Reshaping an antibody against an Acinetobacter DUF3347 protein

The target is a DUF3347 domain-containing protein from Acinetobacter, possibly just one domain of it. The site is mostly helical and mixes hydrophobic patches with acidic side chains. Every structure and outcome here is computed, and none has been checked by experiment.

Target sequence: MKKLICVLALGLCSVSSFAAESALKAHSQQELEQKLEQSTQKHDAEMQAFLNSIDPKATQFTSQQSQHFCKITQGLINDMYAVLDQNRELLVEEDRKVTKQEFITQAVYEAPDYQSLQKMGVNCKLK

Starting antibody Fv: VH: QVHLVQSGAEVKEPGSSVTVSCKASGGTFRVYRVSWVRQAPGQGLEWMGGINTLFGSTTSAQRFQGRVTFTADESTTTVYMDLSSLRSDDTAVYYCARSDRLSYSLFILNFNSALDSWGQGTLVTVSS VL: EIVMTQSPATLSLSSGERATLSCRASRSVFRKLAWYQQKPGQAPRLLIYDASKRATGFSARFAGSGSGTEFTLTISSLQSEDSAIYYCQQSSGYPQSTFGQGTKVEIK

Computed backbone of the complex, before any changes:
């Protein structure tokens, strides 16, 4: 059965969102893990390139560098959380009700590497 | 390609401290976690901890907390492991190792990666 | 902490046979699983990363598979230079990492 609701001129409406959510659904623990890994791939390359552009002797990030780091991090958070939110039944019990803000706190704000980056001037307002 | 060269073998008394150095050349020093792994004679590999060479953040295995310190000197591209209060069961070969790649884990900003470059090892012997 | 368990402890096979080494994690490590080869008197050498990707310099005889808690290293036709101890390592449990206890592969 077809779910074509959008006309040819604008095929990027709510139906596209439902198709994307369906593509995020996993049917096993193994498939969930594969989707989480896939959700990070483009962000790995972006972050590697950004960090390699930093002066190795720098003790501070510039405002522009901080904004760039936070933009990449926000994109990664959004993609990973979208997968987790679609597959809560496959998570361990204590994680099934995790909010996006709790995910951000645990995955970024509490990480030792982020705390070191804060001392270098990074201050992400992640949502 | 990165090359890791470690300091030479050491013989230590119980209760003393040791510093093992690990100098990197080739590749890039930054954005990688340098890990330390030890191997007691006839035994398997034991992860001790590591340091993020760009951010200066460190981690250590719980069994070494309070006894191990990792530092880096960017001017010499050298990482150091200091282990204190040595005991006879600290007798081991100590390796430094790192990865050329960044890979996120489930917890973002975990830059753990497979260790594709290893130092030659440093034998530390703690006599009785 | 995540415990990595390897089996068997020792694998004694003839040249040309297929070797199968197992690694089990106490909880899911996703695909953040590496295998290392260590020969006597040498540092470990990375063999497999991300569960199934072969490191530069190893022949296609070496194959890794698995995800989650169950992982396998296969050597499709054992050669004398494959005699070594093989270790698995998880790197999923930030900030910690752990190794398995090793599987020794011997040629009869």
């Amino acid at each position: 059965m077809k779910k074509l609701i959008c006309v040819l001129a604008l095929g990027l409406c709510s139906v596209s969102s439902f198709a994307a959510e369906s593509a995020l659904k996993a049917h096993s623990q193994q498939e969930l893990e594969q989707k989480l890994e896939q959700s990070t791939q483009k962000h790995d390359a972006e972050m590697q390139a950004f960090l390699n552009s930093i002066d190795p002797k720098a003790t501070q990030f510039t405002s522009q560098q901080s904004q760039h780091f936070c933009k990449i991090t926000q994109g990664l958070i959004n993609d990973m959380y979208a997968v987790l939110d679609q597959n809560r039944e496959l998570l361990v019990e204590e994680d099934r009700k995790v909010t996006k803000q709790e995910f951000i706190t645990q995955a970024v704000y509490e990480a030792p590497d982020y705390q070191s980056l804060q001392k270098m001037g990074v201050n992400c307002k992640l949502k | 390609q990165v090359h890791l060269v470690q300091s030479g073998a050491e013989v230590k008394e119980p209760g003393s401290s040791v510093t093992v150095s690990c100098k990197a050349s080739g590749g890039t020093f930054r954005v990688y976690r340098v890990s330390w792994v030890r191997q007691a004679p006839g035994q398997g590999l034991e992860w001790m901890g590591g340091i993020n060479t760009l951010f200066g953040s460190t981690t250590s295995a719980q069994r070494f907390q309070g006894r191990v310190t990792f530092t880096a000197d960017e001017s010499t591209t050298t990482v150091y492991m200091d282990l204190s209060s040595l005991r006879s069961d600290d007798t081991a070969v100590y390796y430094c190792a790192r990865s050329d790649r960044l890979s996120y884990s489930l917890f973002i900003l975990n830059f753990n990666s497979a260790l594709d470059s290893w130092g030659q090892g440093t034998l530390v012997t703690v006599s009785s | 902490e995540i415990v990595m368990t390897q089996s068997p402890a020792t694998l004694s096979l003839s040249s040309g046979e297929r070797a199968t080494l197992s690694c089990r994690a106490s909880r899911s490590v996703f695909r953040k699983l590496a295998w290392y080869q260590q020969k006597p008197g040498q540092a470990p050498r990375l063999l497999i990363y991300d569960a199934s990707k072969r490191a530069t310099g190893f022949s296609a005889r070496f194959a890794g598979s698995g995800s989650g808690t169950e992982f396998t290293l296969t050597i499709s036709s054992l050669q004398s230079e494959d005699s070594a101890i093989y270790y698995c390592q998880q790197s999923s449990g930030y900030p910690q990492s752990t190794f398995g206890q090793g599987t020794k592969v011997e040629i009869k």

Numbering runs sequentially along each chain, not by an antibody scheme. Antibody residues are marked heavy or light, and all other numbered residues are the target's. In the starting model, which is the first lead, heavy Arg33, heavy Asn52 and heavy Ser57 surround Asp113. CDR-H3 reaches hydrophobic residues such as Met47 and Leu76, while CDR-L1 meets Glu33.

The first design makes heavy Y32R in CDR-H1, and the predicted outcome is a decline in binding. The tyrosine only grazes Gln48, yet with arginine the complex cannot be modelled reliably. So faint a contact does not explain the loss, though the ring may help shape the loop.

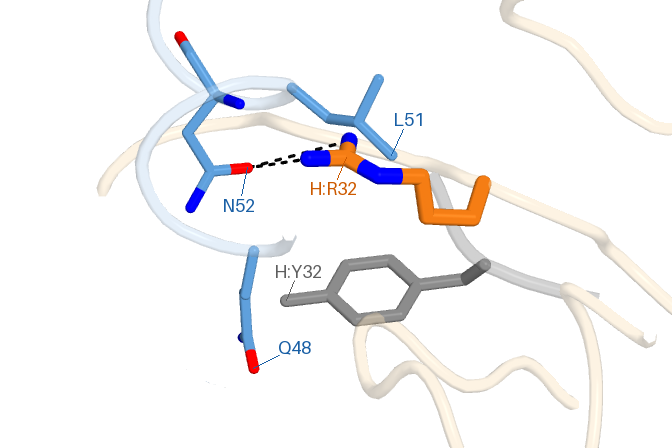
Heavy Y32R near Gln48, Leu51 and Asn52, with the old side chain gray, the new one orange and target residues blue. Here and below, any dashes link polar atoms that lie close in one sampled model; the text counts only contacts that most of the models share.

The heavy Y104E variant is predicted to reduce affinity. In CDR-H3, the tyrosine rests against His43, Met47 and Leu76, and its backbone hydrogen-bonds to Asp44. Glutamate yields no dependable pose, plausibly because it brings negative charge to a partly hydrophobic patch beside an aspartate.

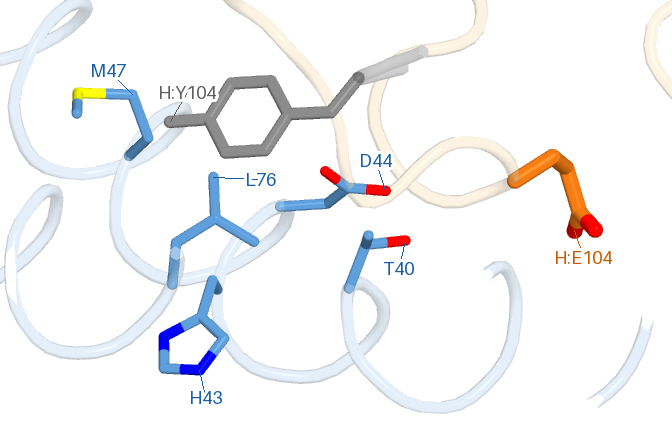
Heavy Y104E laid onto the earlier pose, with Thr40, His43, Asp44, Met47 and Leu76.

The computed outcome of heavy F55Y is a loss of binding. This CDR-H2 phenylalanine lies against Leu51, Asp113 and Leu117. Adding just a hydroxyl leaves the antibody's placement uncertain, which suggests that the spot prefers a nonpolar ring.

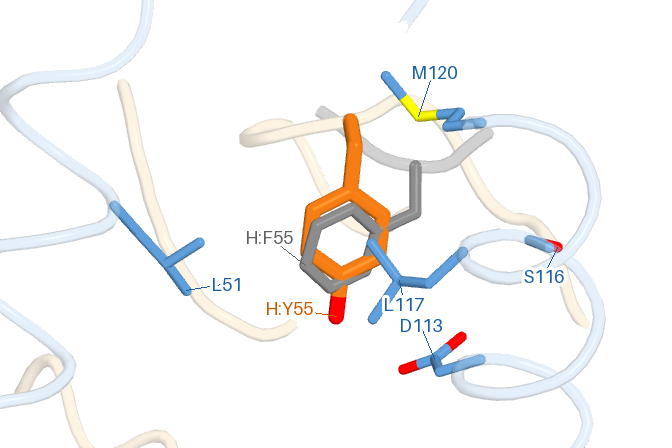
Heavy F55Y among Leu51, Asp113, Ser116, Leu117 and Met120.

With heavy L54M and heavy L102K, the antibody is expected to bind about as before. In CDR-H2, methionine settles against Leu51, which leucine only brushed. In CDR-H3, lysine gives up leucine's hold on Met47 and Gln48 and just reaches Asp44. The pose moves, and gains and losses may cancel. The starting design remains the current lead.

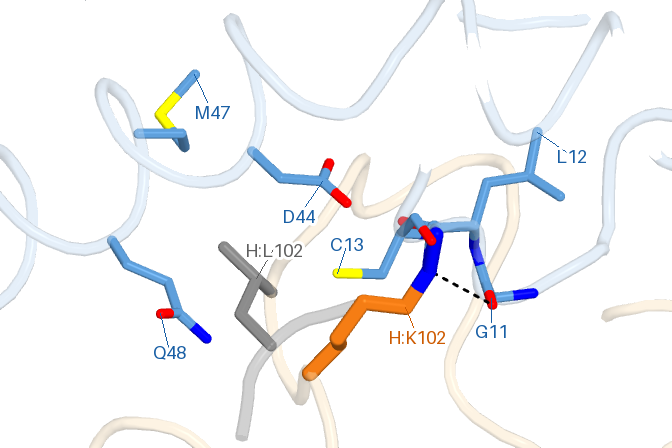
Heavy L102K with target residues including Asp44, Met47 and Gln48.

As for heavy I108F with light R31G, this design is predicted to bind far more tightly. The CDR-L1 arginine had no stable contact, whereas glycine hydrogen-bonds to Glu33 through its backbone as the antibody repositions. In CDR-H3, isoleucine sat in a hydrophobic patch including Leu76, Met80 and Val108, while phenylalanine only skims Thr73, Ala107 and Val108. Glycine may let its loop approach more closely, but the pair does not reveal which mutation matters. Both are carried forward.

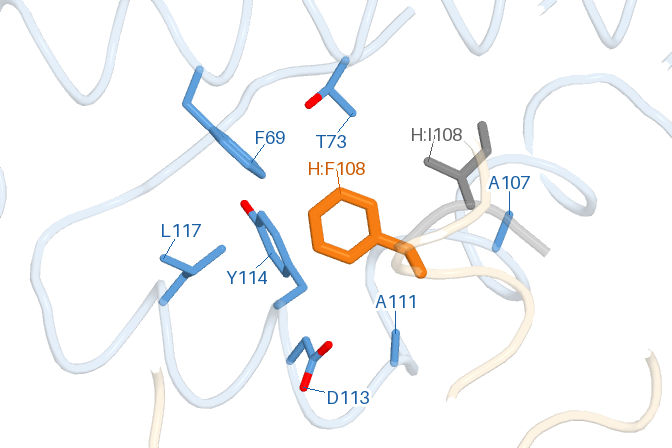
Heavy I108F with target residues including Phe69, Thr73, Ala107 and Tyr114.

Should heavy S103R and light S28L be made, recognition is predicted to deteriorate. Both serines make only glancing contacts. In a shifted pose, the CDR-H3 arginine forms a salt bridge with Glu37, and the CDR-L1 leucine meets Gln29 and Val92. These apparently favorable contacts do not account for the decline, and neither mutation is kept.

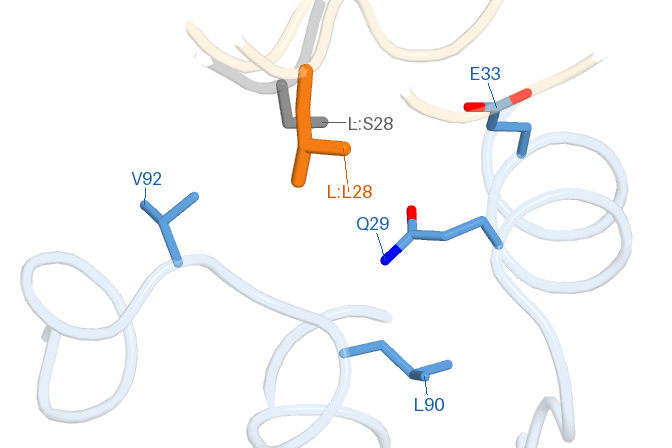
Light S28L beside Gln29, Glu33, Leu90 and Val92.

Light F30M is made in CDR-L1, and modelled binding declines. In the current lead, phenylalanine presses against Leu36 and Leu91. Methionine merely brushes Glu33 and Leu36, and the pose changes. A flexible chain probably covers these leucines less well than a broad ring.

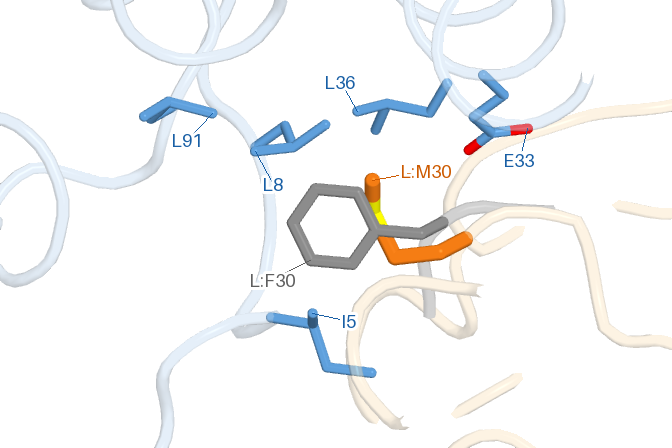
Light F30M with target residues including Glu33, Leu36 and Leu91.

The heavy S103D variant is predicted to enhance affinity. Serine lightly touched Asp44, and aspartate has no lasting target contact. Nearby, however, heavy Leu106 gains packing on Leu36, and heavy Phe108 closes onto Ala107 with a hydrogen bond between their backbones, although heavy Tyr104 loses its bond to Asp44. The benefit seems indirect, perhaps through the shape of CDR-H3. This design becomes the current lead.

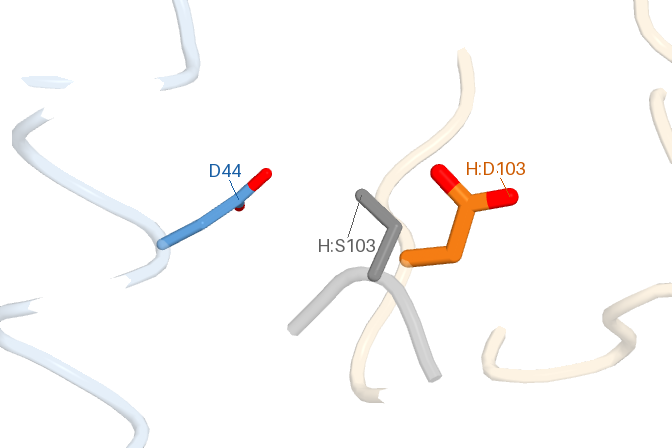
Heavy S103D shown with Asp44.

The expected result of light S28F with light Y94D is a loss of binding. Phenylalanine lies against Gln29 and Val92, where serine made little contact. In CDR-L3, aspartate loses tyrosine's faint touch on Glu110, and elsewhere heavy Leu109 leaves Tyr114. Either mutation could be responsible, and both are dropped.

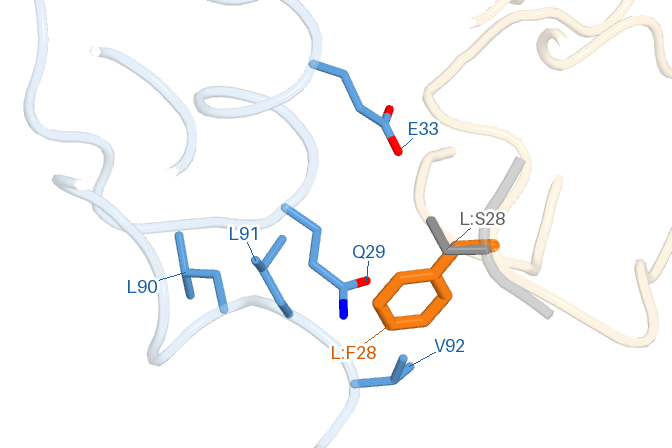
Light S28F near Gln29, Glu33, Leu90, Leu91 and Val92.

Once light G31K is introduced, the antibody is predicted to bind far more loosely. Glycine's backbone bonds to Glu33, while the lysine variant has no trustworthy pose. Lysine might seem a natural partner for the nearby glutamates, but arginine found no steady partner here either. Room for the backbone probably matters more than charge.

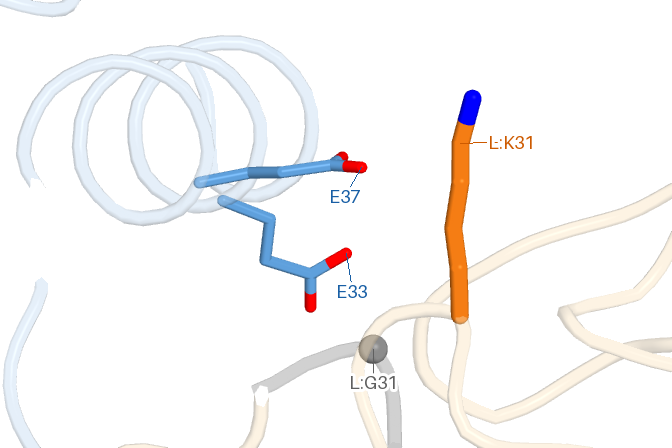
Light G31K beside Glu33 and Glu37.

With heavy L102S, the antibody is expected to bind much like the current lead. Serine retains leucine's contact with Gln48 but not Met47. Heavy Tyr104 picks up Asp44, Gln48 and Leu51, which may offset the contacts that heavy Leu106 and heavy Phe108 lose. The leucine stays.

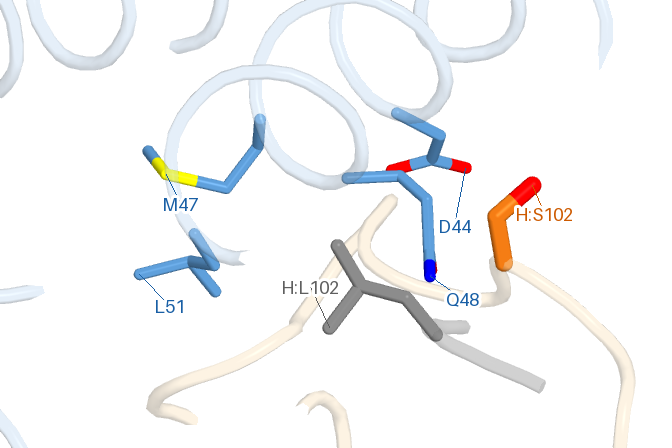
Heavy L102S near Asp44, Met47, Gln48 and Leu51.

If heavy L54T and heavy D100V are made, predicted recognition deteriorates sharply. The leucine rested on Leu51 and the CDR-H3 aspartate grazed Gln48, but neither replacement holds a target contact. Heavy Arg30, heavy Leu106 and heavy Leu109 also lose interactions. The damage may combine lost hydrophobic cover with altered loop shape, and cannot be assigned to either mutation alone.

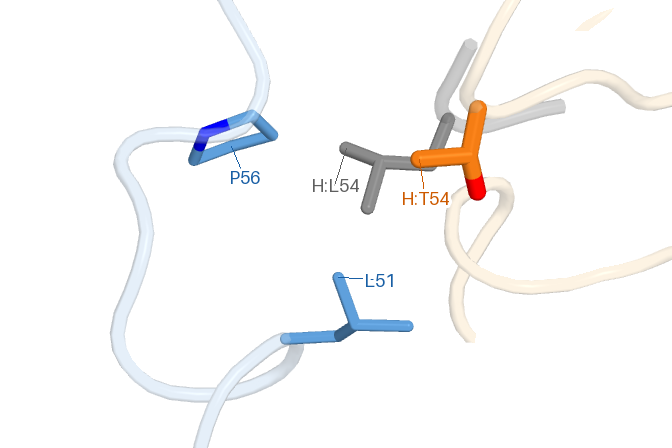
Heavy L54T beside Leu51 and Pro56.

Heavy F107L is made in CDR-H3, with no real change in computed binding. Phenylalanine skims Gln106 and Ala107, and leucine skims only Ala107. Some contacts elsewhere come and go, but this side chain appears peripheral. The current lead stands.

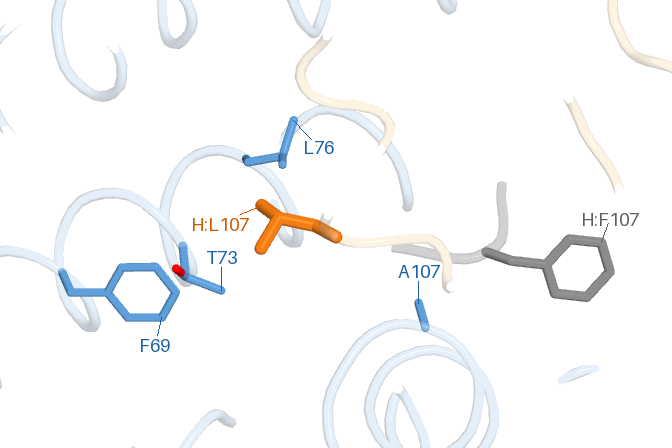
Heavy F107L, with the old antibody laid onto the new pose, near Phe69, Thr73, Leu76 and Ala107.

The design pairing heavy F108I with light Y94S is predicted to be roughly affinity-neutral, and is not kept. The restored isoleucine holds Leu76, Ala107 and Val108, without phenylalanine's Thr73 contact or backbone bond to Ala107. Serine loses tyrosine's slight contact with Glu110. This hints that light R31G drove the earlier large gain, although the accompanying changes prevent a clean test.

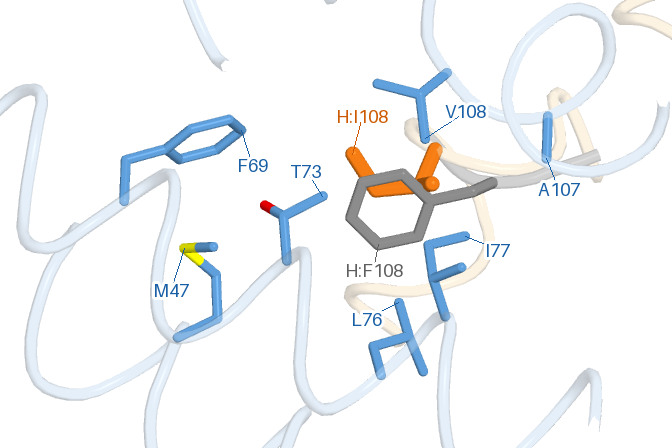
Heavy F108I with target residues including Thr73, Leu76, Ala107 and Val108.

The modelled outcome of light S28R with light F30K is a large loss of binding. The serine brushed Gln29 and Glu33, the phenylalanine covered Leu36, and the new design cannot be placed reliably. Losing the ring is a plausible cause, given the methionine result, but adding positive charge at both positions may contribute.

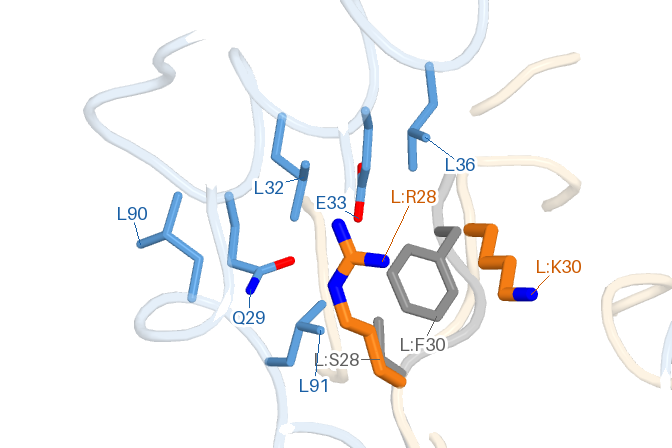
Light F30K and light S28R laid onto the earlier pose, near Gln29, Leu32, Glu33, Leu36, Leu90 and Leu91.

When heavy F55Y is tried on the current lead, the antibody is predicted to bind far more loosely. Tyrosine keeps phenylalanine's contacts with Asp113 and Leu117 but loses Leu51. Heavy Arg30 and heavy Phe108 also lose hydrogen bonds to the target backbone. As in the starting design, the hydroxyl seems poorly accommodated.

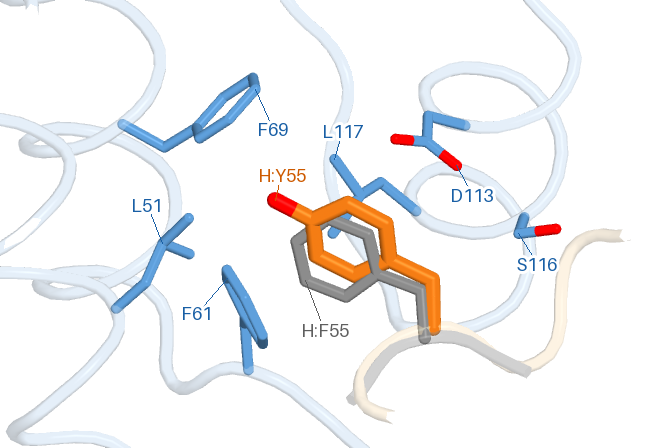
Heavy F55Y with target residues including Leu51, Asp113 and Leu117.

Should light F30Y be made, recognition is expected to improve. In the current lead, phenylalanine packs only on Leu36. Tyrosine adds Leu32, Leu91 and Val92, and hydrogen-bonds to Asp95 and the Val92 backbone, although heavy Leu106 leaves Leu36. Unlike at heavy position 55, the added hydroxyl appears to find polar partners that anchor the ring. The mutation is kept.

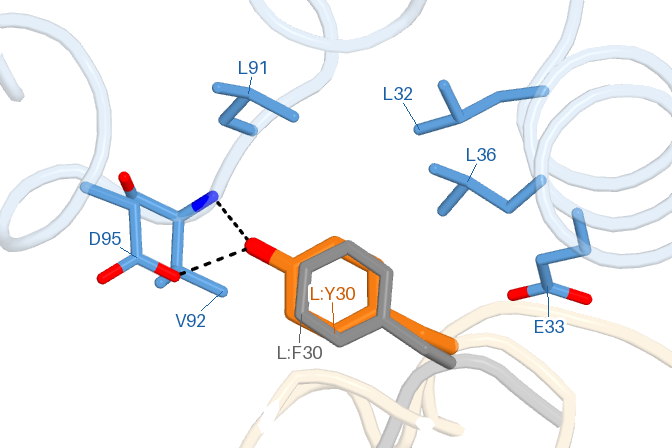
Light F30Y among Leu32, Glu33, Leu36, Leu91, Val92 and Asp95.

The best design overall carries heavy S103D, heavy I108F, light F30Y and light R31G, and is predicted to bind far better than the starting antibody.

Final sequence: VH: QVHLVQSGAEVKEPGSSVTVSCKASGGTFRVYRVSWVRQAPGQGLEWMGGINTLFGSTTSAQRFQGRVTFTADESTTTVYMDLSSLRSDDTAVYYCARSDRLDYSLFFLNFNSALDSWGQGTLVTVSS VL: EIVMTQSPATLSLSSGERATLSCRASRSVYGKLAWYQQKPGQAPRLLIYDASKRATGFSARFAGSGSGTEFTLTISSLQSEDSAIYYCQQSSGYPQSTFGQGTKVEIK

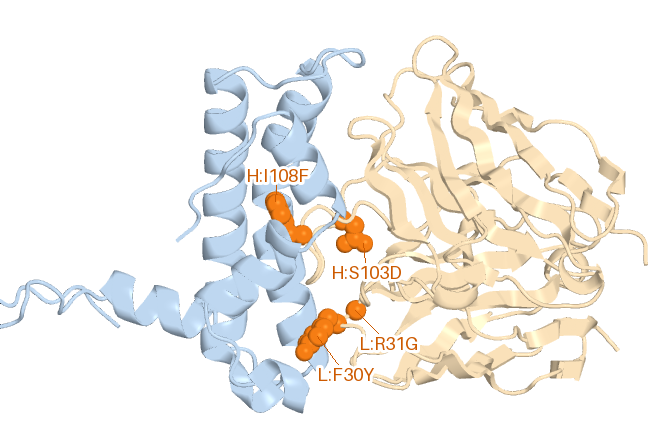
The final complex, with the target pale blue, the antibody pale orange and the mutated side chains as orange spheres.

Against this target, the predictions favor covering hydrophobic patches while making well-placed polar contacts with acidic residues. In CDR-L1, that means tyrosine at light 30, spanning the leucines and Asp95, and glycine at light 31, with its backbone against Glu33. The heavy chain retains its arginine, asparagine and serine around Asp113. The models favor phenylalanine at heavy 55, tyrosine at heavy 104 and aspartate at heavy 103, the last probably for loop shape. Paired mutations suggest that leucine or methionine suits heavy 54 and that phenylalanine or isoleucine suits heavy 108, while heavy 102 and heavy 107 tolerate the changes tried.

The predictions disfavor a hydroxyl at heavy 55, long basic side chains at light 31, and the tested replacements of rings with open chains at heavy 32, heavy 104 and light 30. Every design that enlarges light 28 also fares worse, though always alongside another mutation. Despite the site's many acidic residues, no design that introduces lysine or arginine improves predicted binding.